Designing a nanobody against ThiS

An exposed leucine lies on the last strand of ThiS, with glutamates nearby and a tail of small residues just beyond. It marks the site studied here on this thiamine biosynthesis protein from unclassified Spartobacteria. Every structure and change in binding described below is a computer prediction, not an experimental observation.

The target's sequence is: MIEIFLNGERRALPSVHTISDVVTALGLVPPMILIEHNGTALRRSEWPSTSISDQDRLEILQVAAGG

The binder, a 121-residue nanobody, starts as: QVQLQESGGGLVQPGGSLRLSCAASGRNLSDAAKSWFRQAPGKEREFVAVALKRGGKTFYADSVQGRFTVSRDDAKNTVYLQMNSLKPEDTAVYYCAISENRYSLIEGAYWGQGTQVTVSA

Folding the sequences together gives this model.
Amino acid sequence: MIEIFLNGERRALPSVHTISDVVTALGLVPPMILIEHNGTALRRSEWPSTSISDQDRLEILQVAAGG
Amino acid sequence: QVQLQESGGGLVQPGGSLRLSCAASGRNLSDAAKSWFRQAPGKEREFVAVALKRGGKTFYADSVQGRFTVSRDDAKNTVYLQMNSLKPEDTAVYYCAISENRYSLIEGAYWGQGTQVTVSA
Repeated sequence: MIEIFLNGERRALPSVHTISDVVTALGLVPPMILIEHNGTALRRSEWPSTSISDQDRLEILQVAAGG
Repeated sequence: QVQLQESGGGLVQPGGSLRLSCAASGRNLSDAAKSWFRQAPGKEREFVAVALKRGGKTFYADSVQGRFTVSRDDAKNTVYLQMNSLKPEDTAVYYCAISENRYSLIEGAYWGQGTQVTVSA
């Protein structure tokens, strides 16, 4: 269980180790979003290899309408 | 009243280059995210690139990564898209979008009218 800041709001997440795990845990749709992790703009290809830690900051930005 | 004016589109051969510009007027948008989208015939409009204000950060769609470069000149209230190594699949109407919404490039955004880019032999 870790706690992160998602767009400035605290969120507790069980059993996550990478950014990809967070995307799956939150039910996010990869082609609709961009992710900045601790101030670093991530390419989608970097999500599986980027570790997530307690107190990390994620900024998520919508780039497509949908659902 | 915010108005966006795109320019720089045209016809180009595969492998060629174009530079798009989008000048904003009406008010200061130096804090806004400035982005490019495109729409090919029969397809949905898709994200191409964005220049965020904070940290000078940029994002690109995977299909253009390494070939396109977005930049901005806040003194001129203008965003640019340098397109290199153009391919026929880059053919589309390119739209400038400027958003003050911290969490969306599209909700509440200002949009230009579009400029046609055609990549053909």

Numbering runs sequentially along each chain, with no antibody scheme. That leucine is the target's L61, and the binder's CDR3 loop runs alongside it. CDR2 faces the target's E36, while the binder's framework residues F47 and Q65 rest against the target's L34 and V63 and its R43, respectively. Mutations are always in the binder, and each candidate is compared with the current lead, initially the starting design.

What happens with K57→I? This CDR2 lysine lies against the target's E36 and G39, forming a salt bridge with the first and a hydrogen bond to the backbone of the second. The mutation is computed to be favorable, and the candidate becomes the current lead. Isoleucine keeps only the packing against E36. Lost contacts do not explain a gain, though an exposed salt bridge may barely repay the cost of shedding water and immobilizing a lysine.

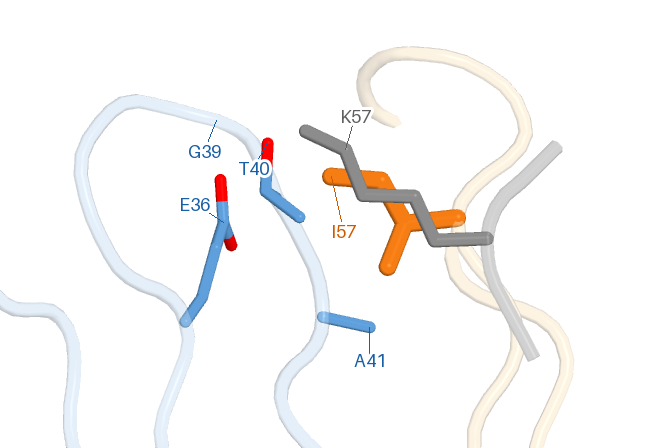
K57→I near the target's E36, G39 and A41, with the old side chain gray, the new one orange and target residues blue. Each close-up shows one of several predicted models, with close polar atoms joined by dashes; the text counts only contacts that most of the models share.

How does R54→H + L105→Y fare? R54 in CDR2 pairs with the target's E36. L105 in CDR3 nestles against the target's L61 and V63 and makes a backbone-to-backbone hydrogen bond with Q62. The pair is computed to be strongly unfavorable, and no reliable placement of the binder emerges. Histidine is shorter than arginine and mostly uncharged, while tyrosine may crowd the leucine's space; either could be responsible.

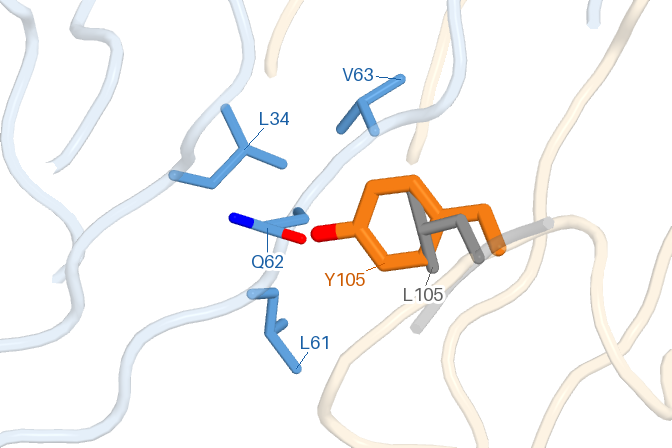
L105→Y beside the target's L34, L61, Q62 and V63.

What about I57→K + I106→A? I57 touches the target's E36, and I106 in CDR3 lies along the target from Q62 to A65. This combination is computed to be highly unfavorable. The lysine recovers its original contacts, but alanine reaches only A65. The binder's L52 gains contact with L61, while its L105 loses that contact and its S104 loses a hydrogen bond to Q62. Undoing the earlier gain presumably costs something, and the smaller side chain may loosen CDR3 as well.

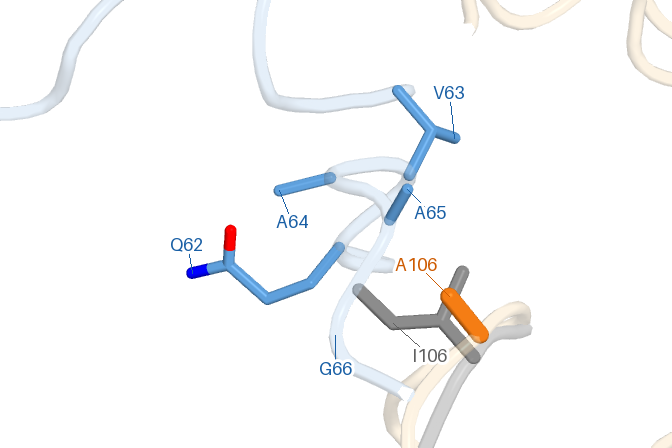
I106→A along the target's Q62 to G66.

What should we expect of G55→R + S104→N? G55 in CDR2 has no lasting contact with the target, whereas S104 in CDR3 touches and hydrogen-bonds to the target's Q62. Together they are computed to be favorable, and both mutations join K57→I in the current lead.

R55 forms a salt bridge with E36, while N104 only grazes Q62. The binder's L52 now meets L61, its R54 and Y103 gain a salt bridge and a hydrogen bond to the target's E59, and its I106 slips off Q62. Extra positive charge plausibly suits this acidic patch, but neither mutation can be credited separately.

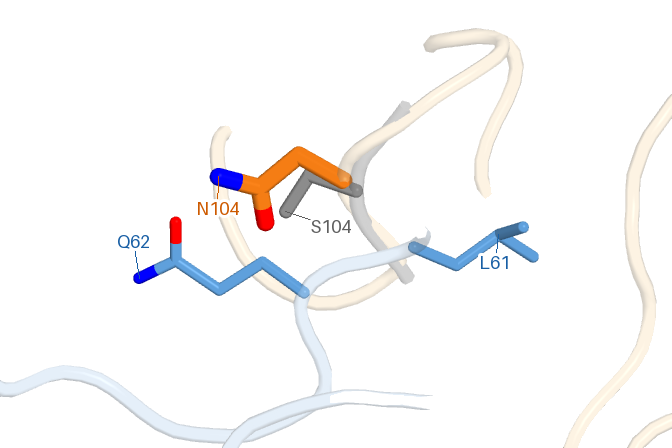
S104→N next to the target's L61 and Q62.

Where does R102→S + L105→G take us? R102 in CDR3 forms a salt bridge with the target's E59, and L105 covers the target's L61 and V63. The computed effect is severely unfavorable, leaving no dependable model of the complex. A charge pair and a hydrophobic side chain disappear at once, so this candidate alone cannot divide the blame.

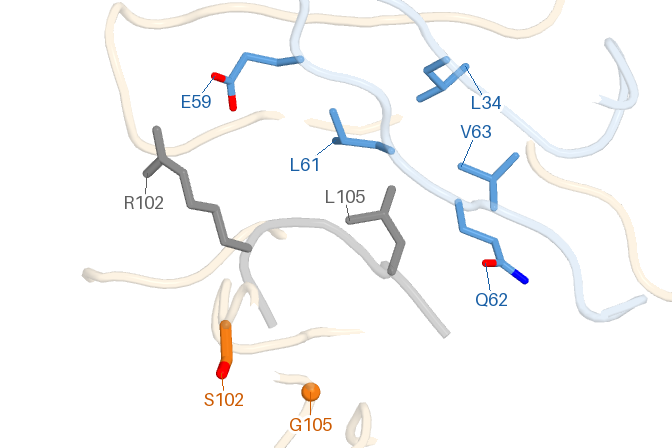
R102→S + L105→G, overlaid on the earlier design's pose, near the target's L34, E59, L61 and V63.

How does the interface respond to Y103→Q? This CDR3 tyrosine rests on the target's N7 and E59, hydrogen-bonds to E59 and the N7 backbone, and pairs its own backbone with Q62. The swap is computed to be unfavorable. Glutamine retains the N7 packing and the backbone pairing, but the binder's R54 and R102 both lose E59, and its L52 loses L61. A broad, rigid ring probably organizes this corner better than a flexible amide.

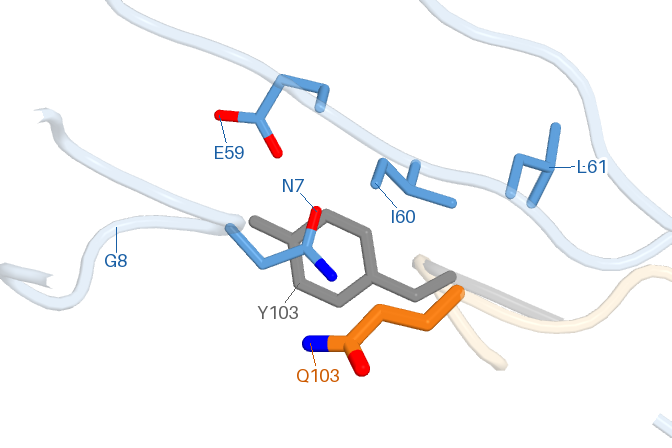
Y103→Q among the target's N7, G8, E59 and L61.

And R55→Q + L105→Q? The arginine pairs with the target's E36, and the leucine sits on its L61 and V63. This candidate is computed to be very unfavorable and cannot be positioned with confidence. One likely cost is a polar amide against hydrocarbon that offers it no hydrogen bonds, though the lost charge may contribute too.

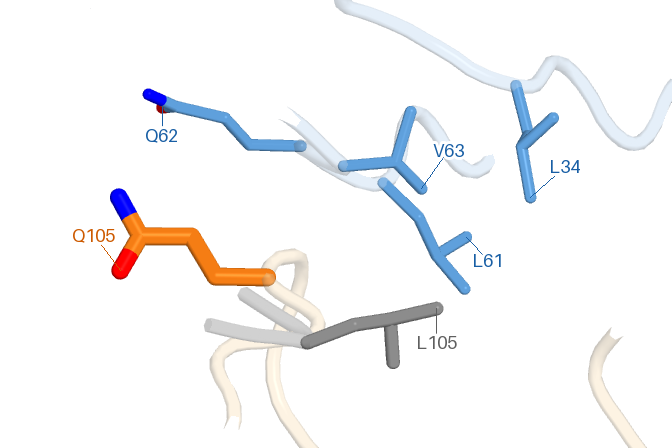
L105→Q, superimposed on the earlier design's pose, by the target's L34, L61 and V63.

What comes of R55→Q + N104→H? R55 has its salt bridge to the target's E36, and N104 only brushes the target's Q62. The result is computed to be unfavorable. Histidine makes fuller contact with Q62, but glutamine finds no steady partner. The added packing may fail to make up for the salt bridge, or histidine may carry a cost of its own.

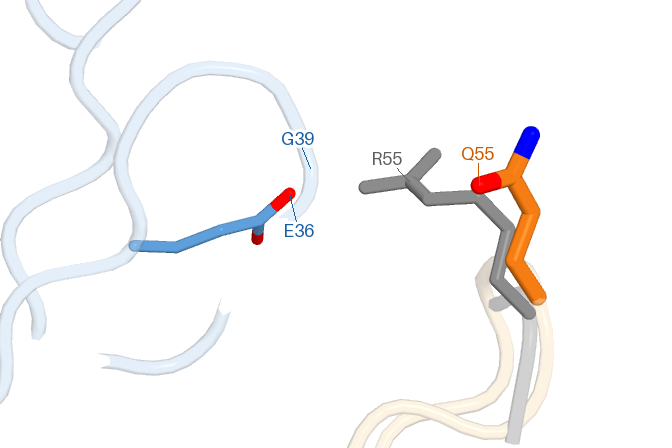
R55→Q near the target's E36 and G39.

What does Y103→W do? The tyrosine, again, spans the target's N7 and E59 and pairs with the Q62 backbone. The exchange is computed to be about neutral, so the current lead stays. Tryptophan packs against N7, hydrogen-bonds to N7 and E59, and preserves the backbone pairing, although the binder's R54 lets go of E59. Set beside glutamine, this suggests that the position suits an aromatic ring able to donate a hydrogen bond.

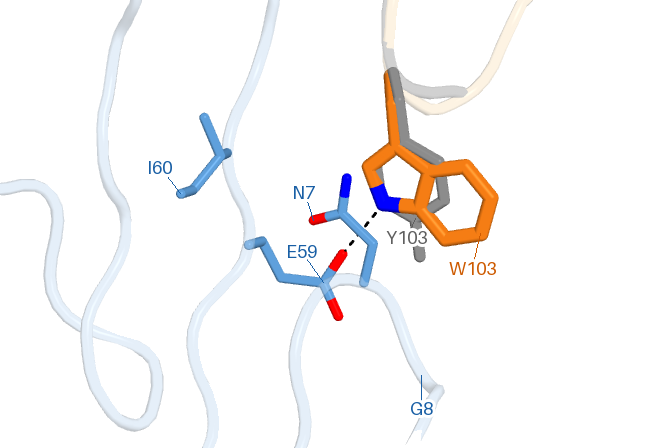
Y103→W beside the target's N7, G8 and E59.

How about L105→G by itself? Leucine's side chain contacts the target's L61 and V63, and its backbone bonds to Q62. This single mutation is computed to be strongly unfavorable, with no trustworthy binding arrangement. Glycine could still make the backbone bond in principle, so the likely losses are hydrophobic burial and loop stiffness. Here the damage can be assigned to position 105 alone.

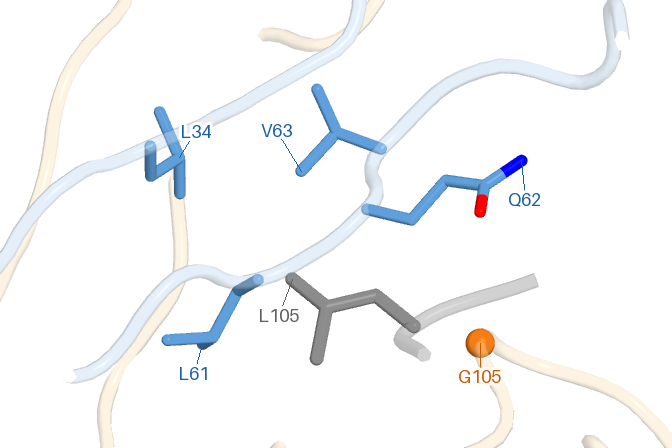
L105→G, placed on the earlier design's pose, facing the target's L34, L61 and V63.

What follows from R102→K? The arginine is salt-bridged to the target's E59. Predicted binding is essentially unchanged, and the mutation is not kept. Lysine only skims E59 and L61, and the binder's R54 also loses E59. Apparently neither salt bridge contributes much, perhaps because water competes well for these charges.

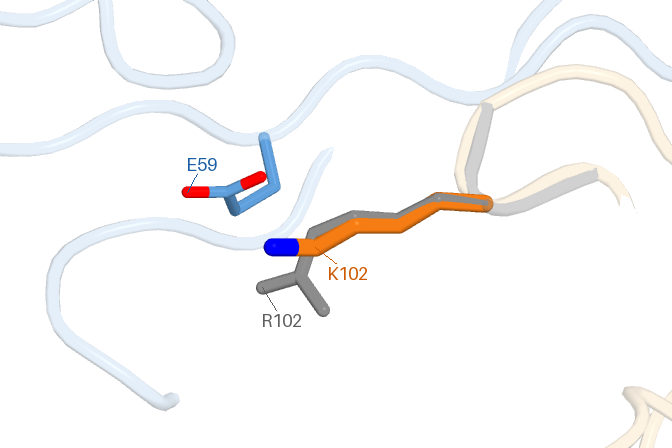
R102→K near the target's E59.

What is the effect of T58→D? This CDR2 threonine makes only glancing contact with the target's A41. The mutation is computed to be unfavorable. Aspartate touches A41 just as lightly, but the binder's R55 loses its salt bridge to E36, and its R54 the one to E59. A new negative charge may distract those arginines or weaken the loop's attraction to an acidic surface.

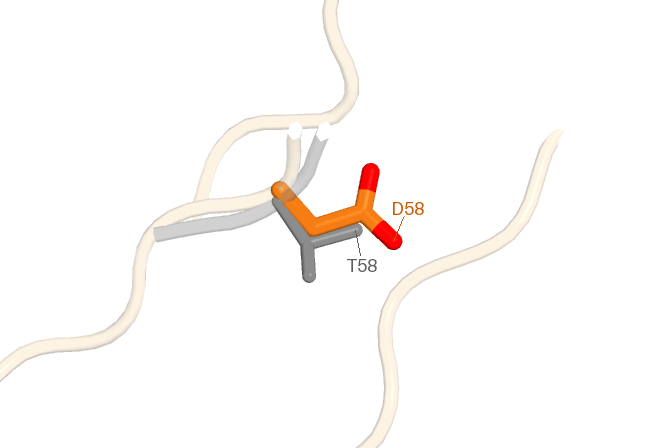
T58→D, with no target residue near enough to be drawn.

How does R55→L + L105→F turn out? R55 pairs with the target's E36, while L105 fits against its L61 and V63. The two are computed to be highly unfavorable, and the binder has no convincing position. Phenylalanine is hydrophobic, but its flat ring may fit poorly where a branched chain sat. With the charge at 55 also gone, that remains a guess.

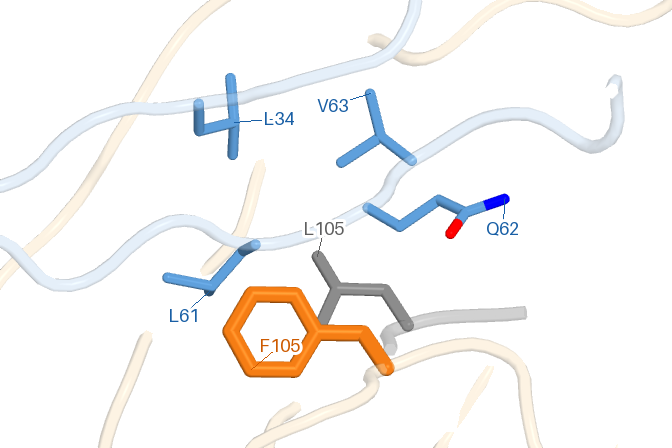
L105→F, laid over the earlier design's pose, beside the target's L34, L61 and V63.

What of R55→T + R102→L? These arginines form salt bridges with the target's E36 and E59, respectively. Replacing both is computed to be severely unfavorable. Threonine hardly reaches E36, and leucine just brushes L61. The binder's R54 loses both its salt bridges and its Y103 loses the bond to the N7 backbone, while its I57 and D62 pick up the target's A41 and R43. The binder seems to shift once no arginine holds either glutamate.

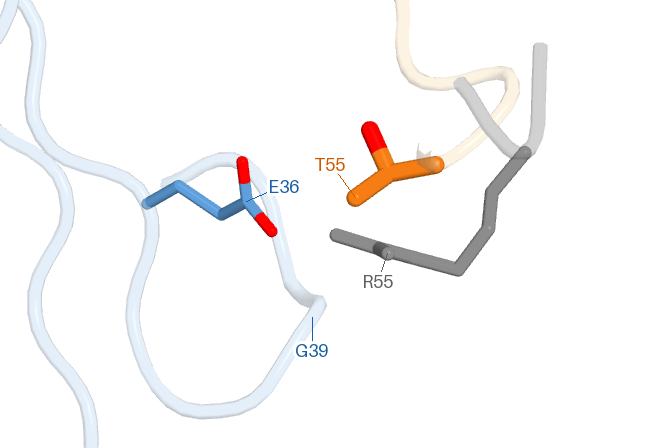
R55→T by the target's E36 and G39.

Where do we land with R102→P + L105→S? R102 engages the target's E59, and L105 its L61, Q62 and V63. By computation, the pair is very unfavorable. Proline grazes L61 and the binder's V50 gains contact with it, while serine keeps only the backbone bond to Q62. That bond seems insufficient without the leucine's packing, though proline may also strain the loop.

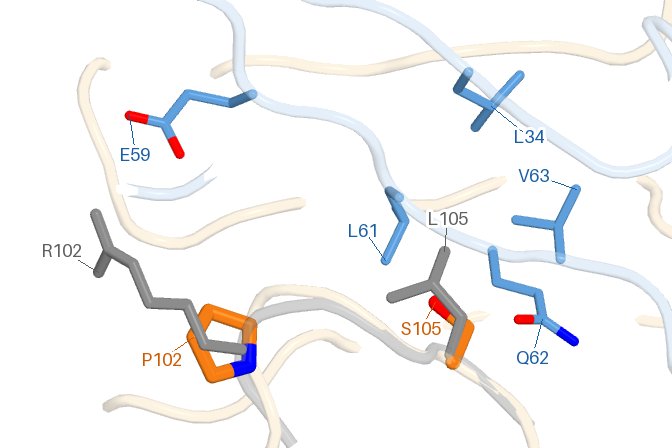
R102→P + L105→S near the target's L34, E59, L61 and V63.

What happens in CDR2 with L52→Y + F59→L? L52 leans on the target's L61, and the binder's F59 spreads over the target's L34, I35, E36 and A41. The candidate is computed to be strongly unfavorable, and its placement is unreliable. Tyrosine may crowd the interface, leucine may cover too little of the strand, or both.

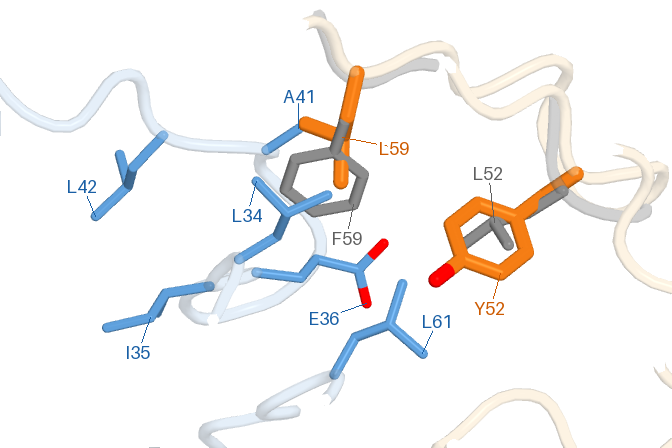
L52→Y + F59→L around the target's L34, I35, E36, A41 and L61.

How does R102→M compare? The arginine's partner is again the target's E59. The mutation is computed to be roughly neutral, leaving the current lead in place. Methionine lightly touches L61, the binder's R54 loses E59, and its Y103 loses the bond to the N7 backbone. Positive charge at 102 therefore looks dispensable, at least when a long, flexible side chain replaces it and R55 remains.

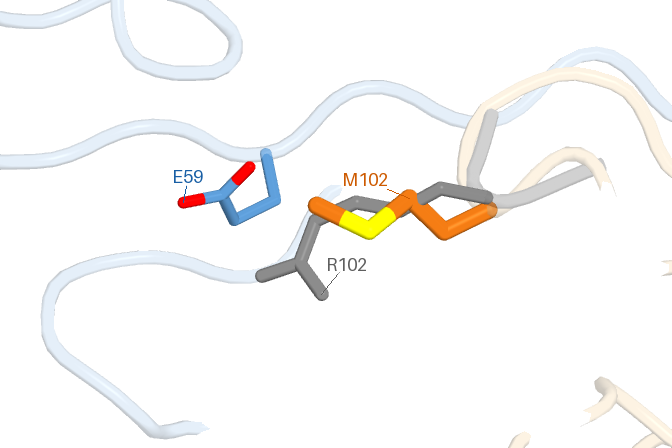
R102→M next to the target's E59.

And what about L52→Y + Y103→W? L52 contacts the target's L61, while Y103 lies on its N7 and E59. The combination is computed to be highly unfavorable. Y52 keeps L61 and hydrogen-bonds to E59, and W103 packs on N7 and E59, retaining only its backbone bond to Q62. The binder's R54 loses both salt bridges. Since tryptophan alone is neutral, suspicion falls on Y52, or on two enlarged residues competing for room near E59.

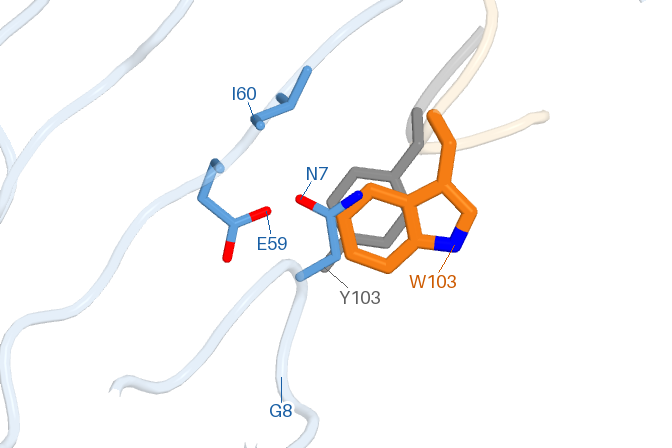
Y103→W among the target's N7, G8 and E59.

The best design overall carries G55→R + K57→I + S104→N. Its predicted binding is far more favorable than that of the start, with moderate confidence in the modelled interface.

Its sequence is: QVQLQESGGGLVQPGGSLRLSCAASGRNLSDAAKSWFRQAPGKEREFVAVALKRRGITFYADSVQGRFTVSRDDAKNTVYLQMNSLKPEDTAVYYCAISENRYNLIEGAYWGQGTQVTVSA

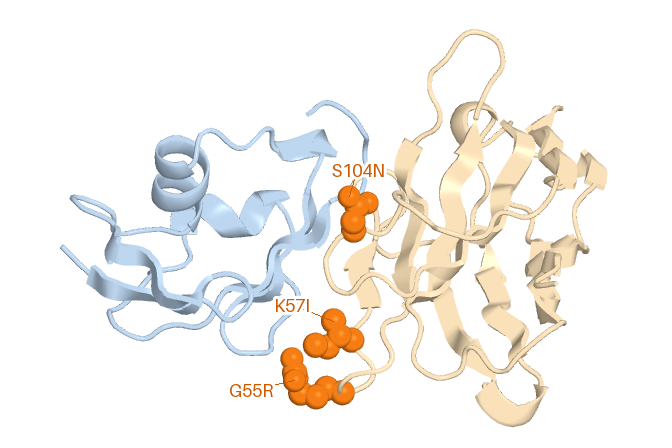
The final complex, with the target pale blue, the binder pale orange and the side chains that differ from the start as orange spheres.

So what does this target want from a binder? The predictions favor leucine at binder position 105, covering the target's L61 and V63 while its backbone pairs with Q62. Every candidate that replaces it fares far worse, though only glycine is tested alone. They also favor an aromatic hydrogen-bond donor at 103, tyrosine or tryptophan, beside the target's N7 and E59. The binder's L52, F59 and I106 supply further packing and seem worth keeping, on evidence from paired mutations, while its F47 is untested.

Around the target's E36, the predictions favor isoleucine over lysine at 57 and, less directly, arginines at 54 and 55. Asparagine at 104 belongs to the best design without a demonstrated role of its own, and 102 tolerates arginine, lysine or methionine. They argue against aspartate at 58, glutamine at 103, tyrosine at 52 in the combinations tried, and removing the arginines at 55 and 102 together.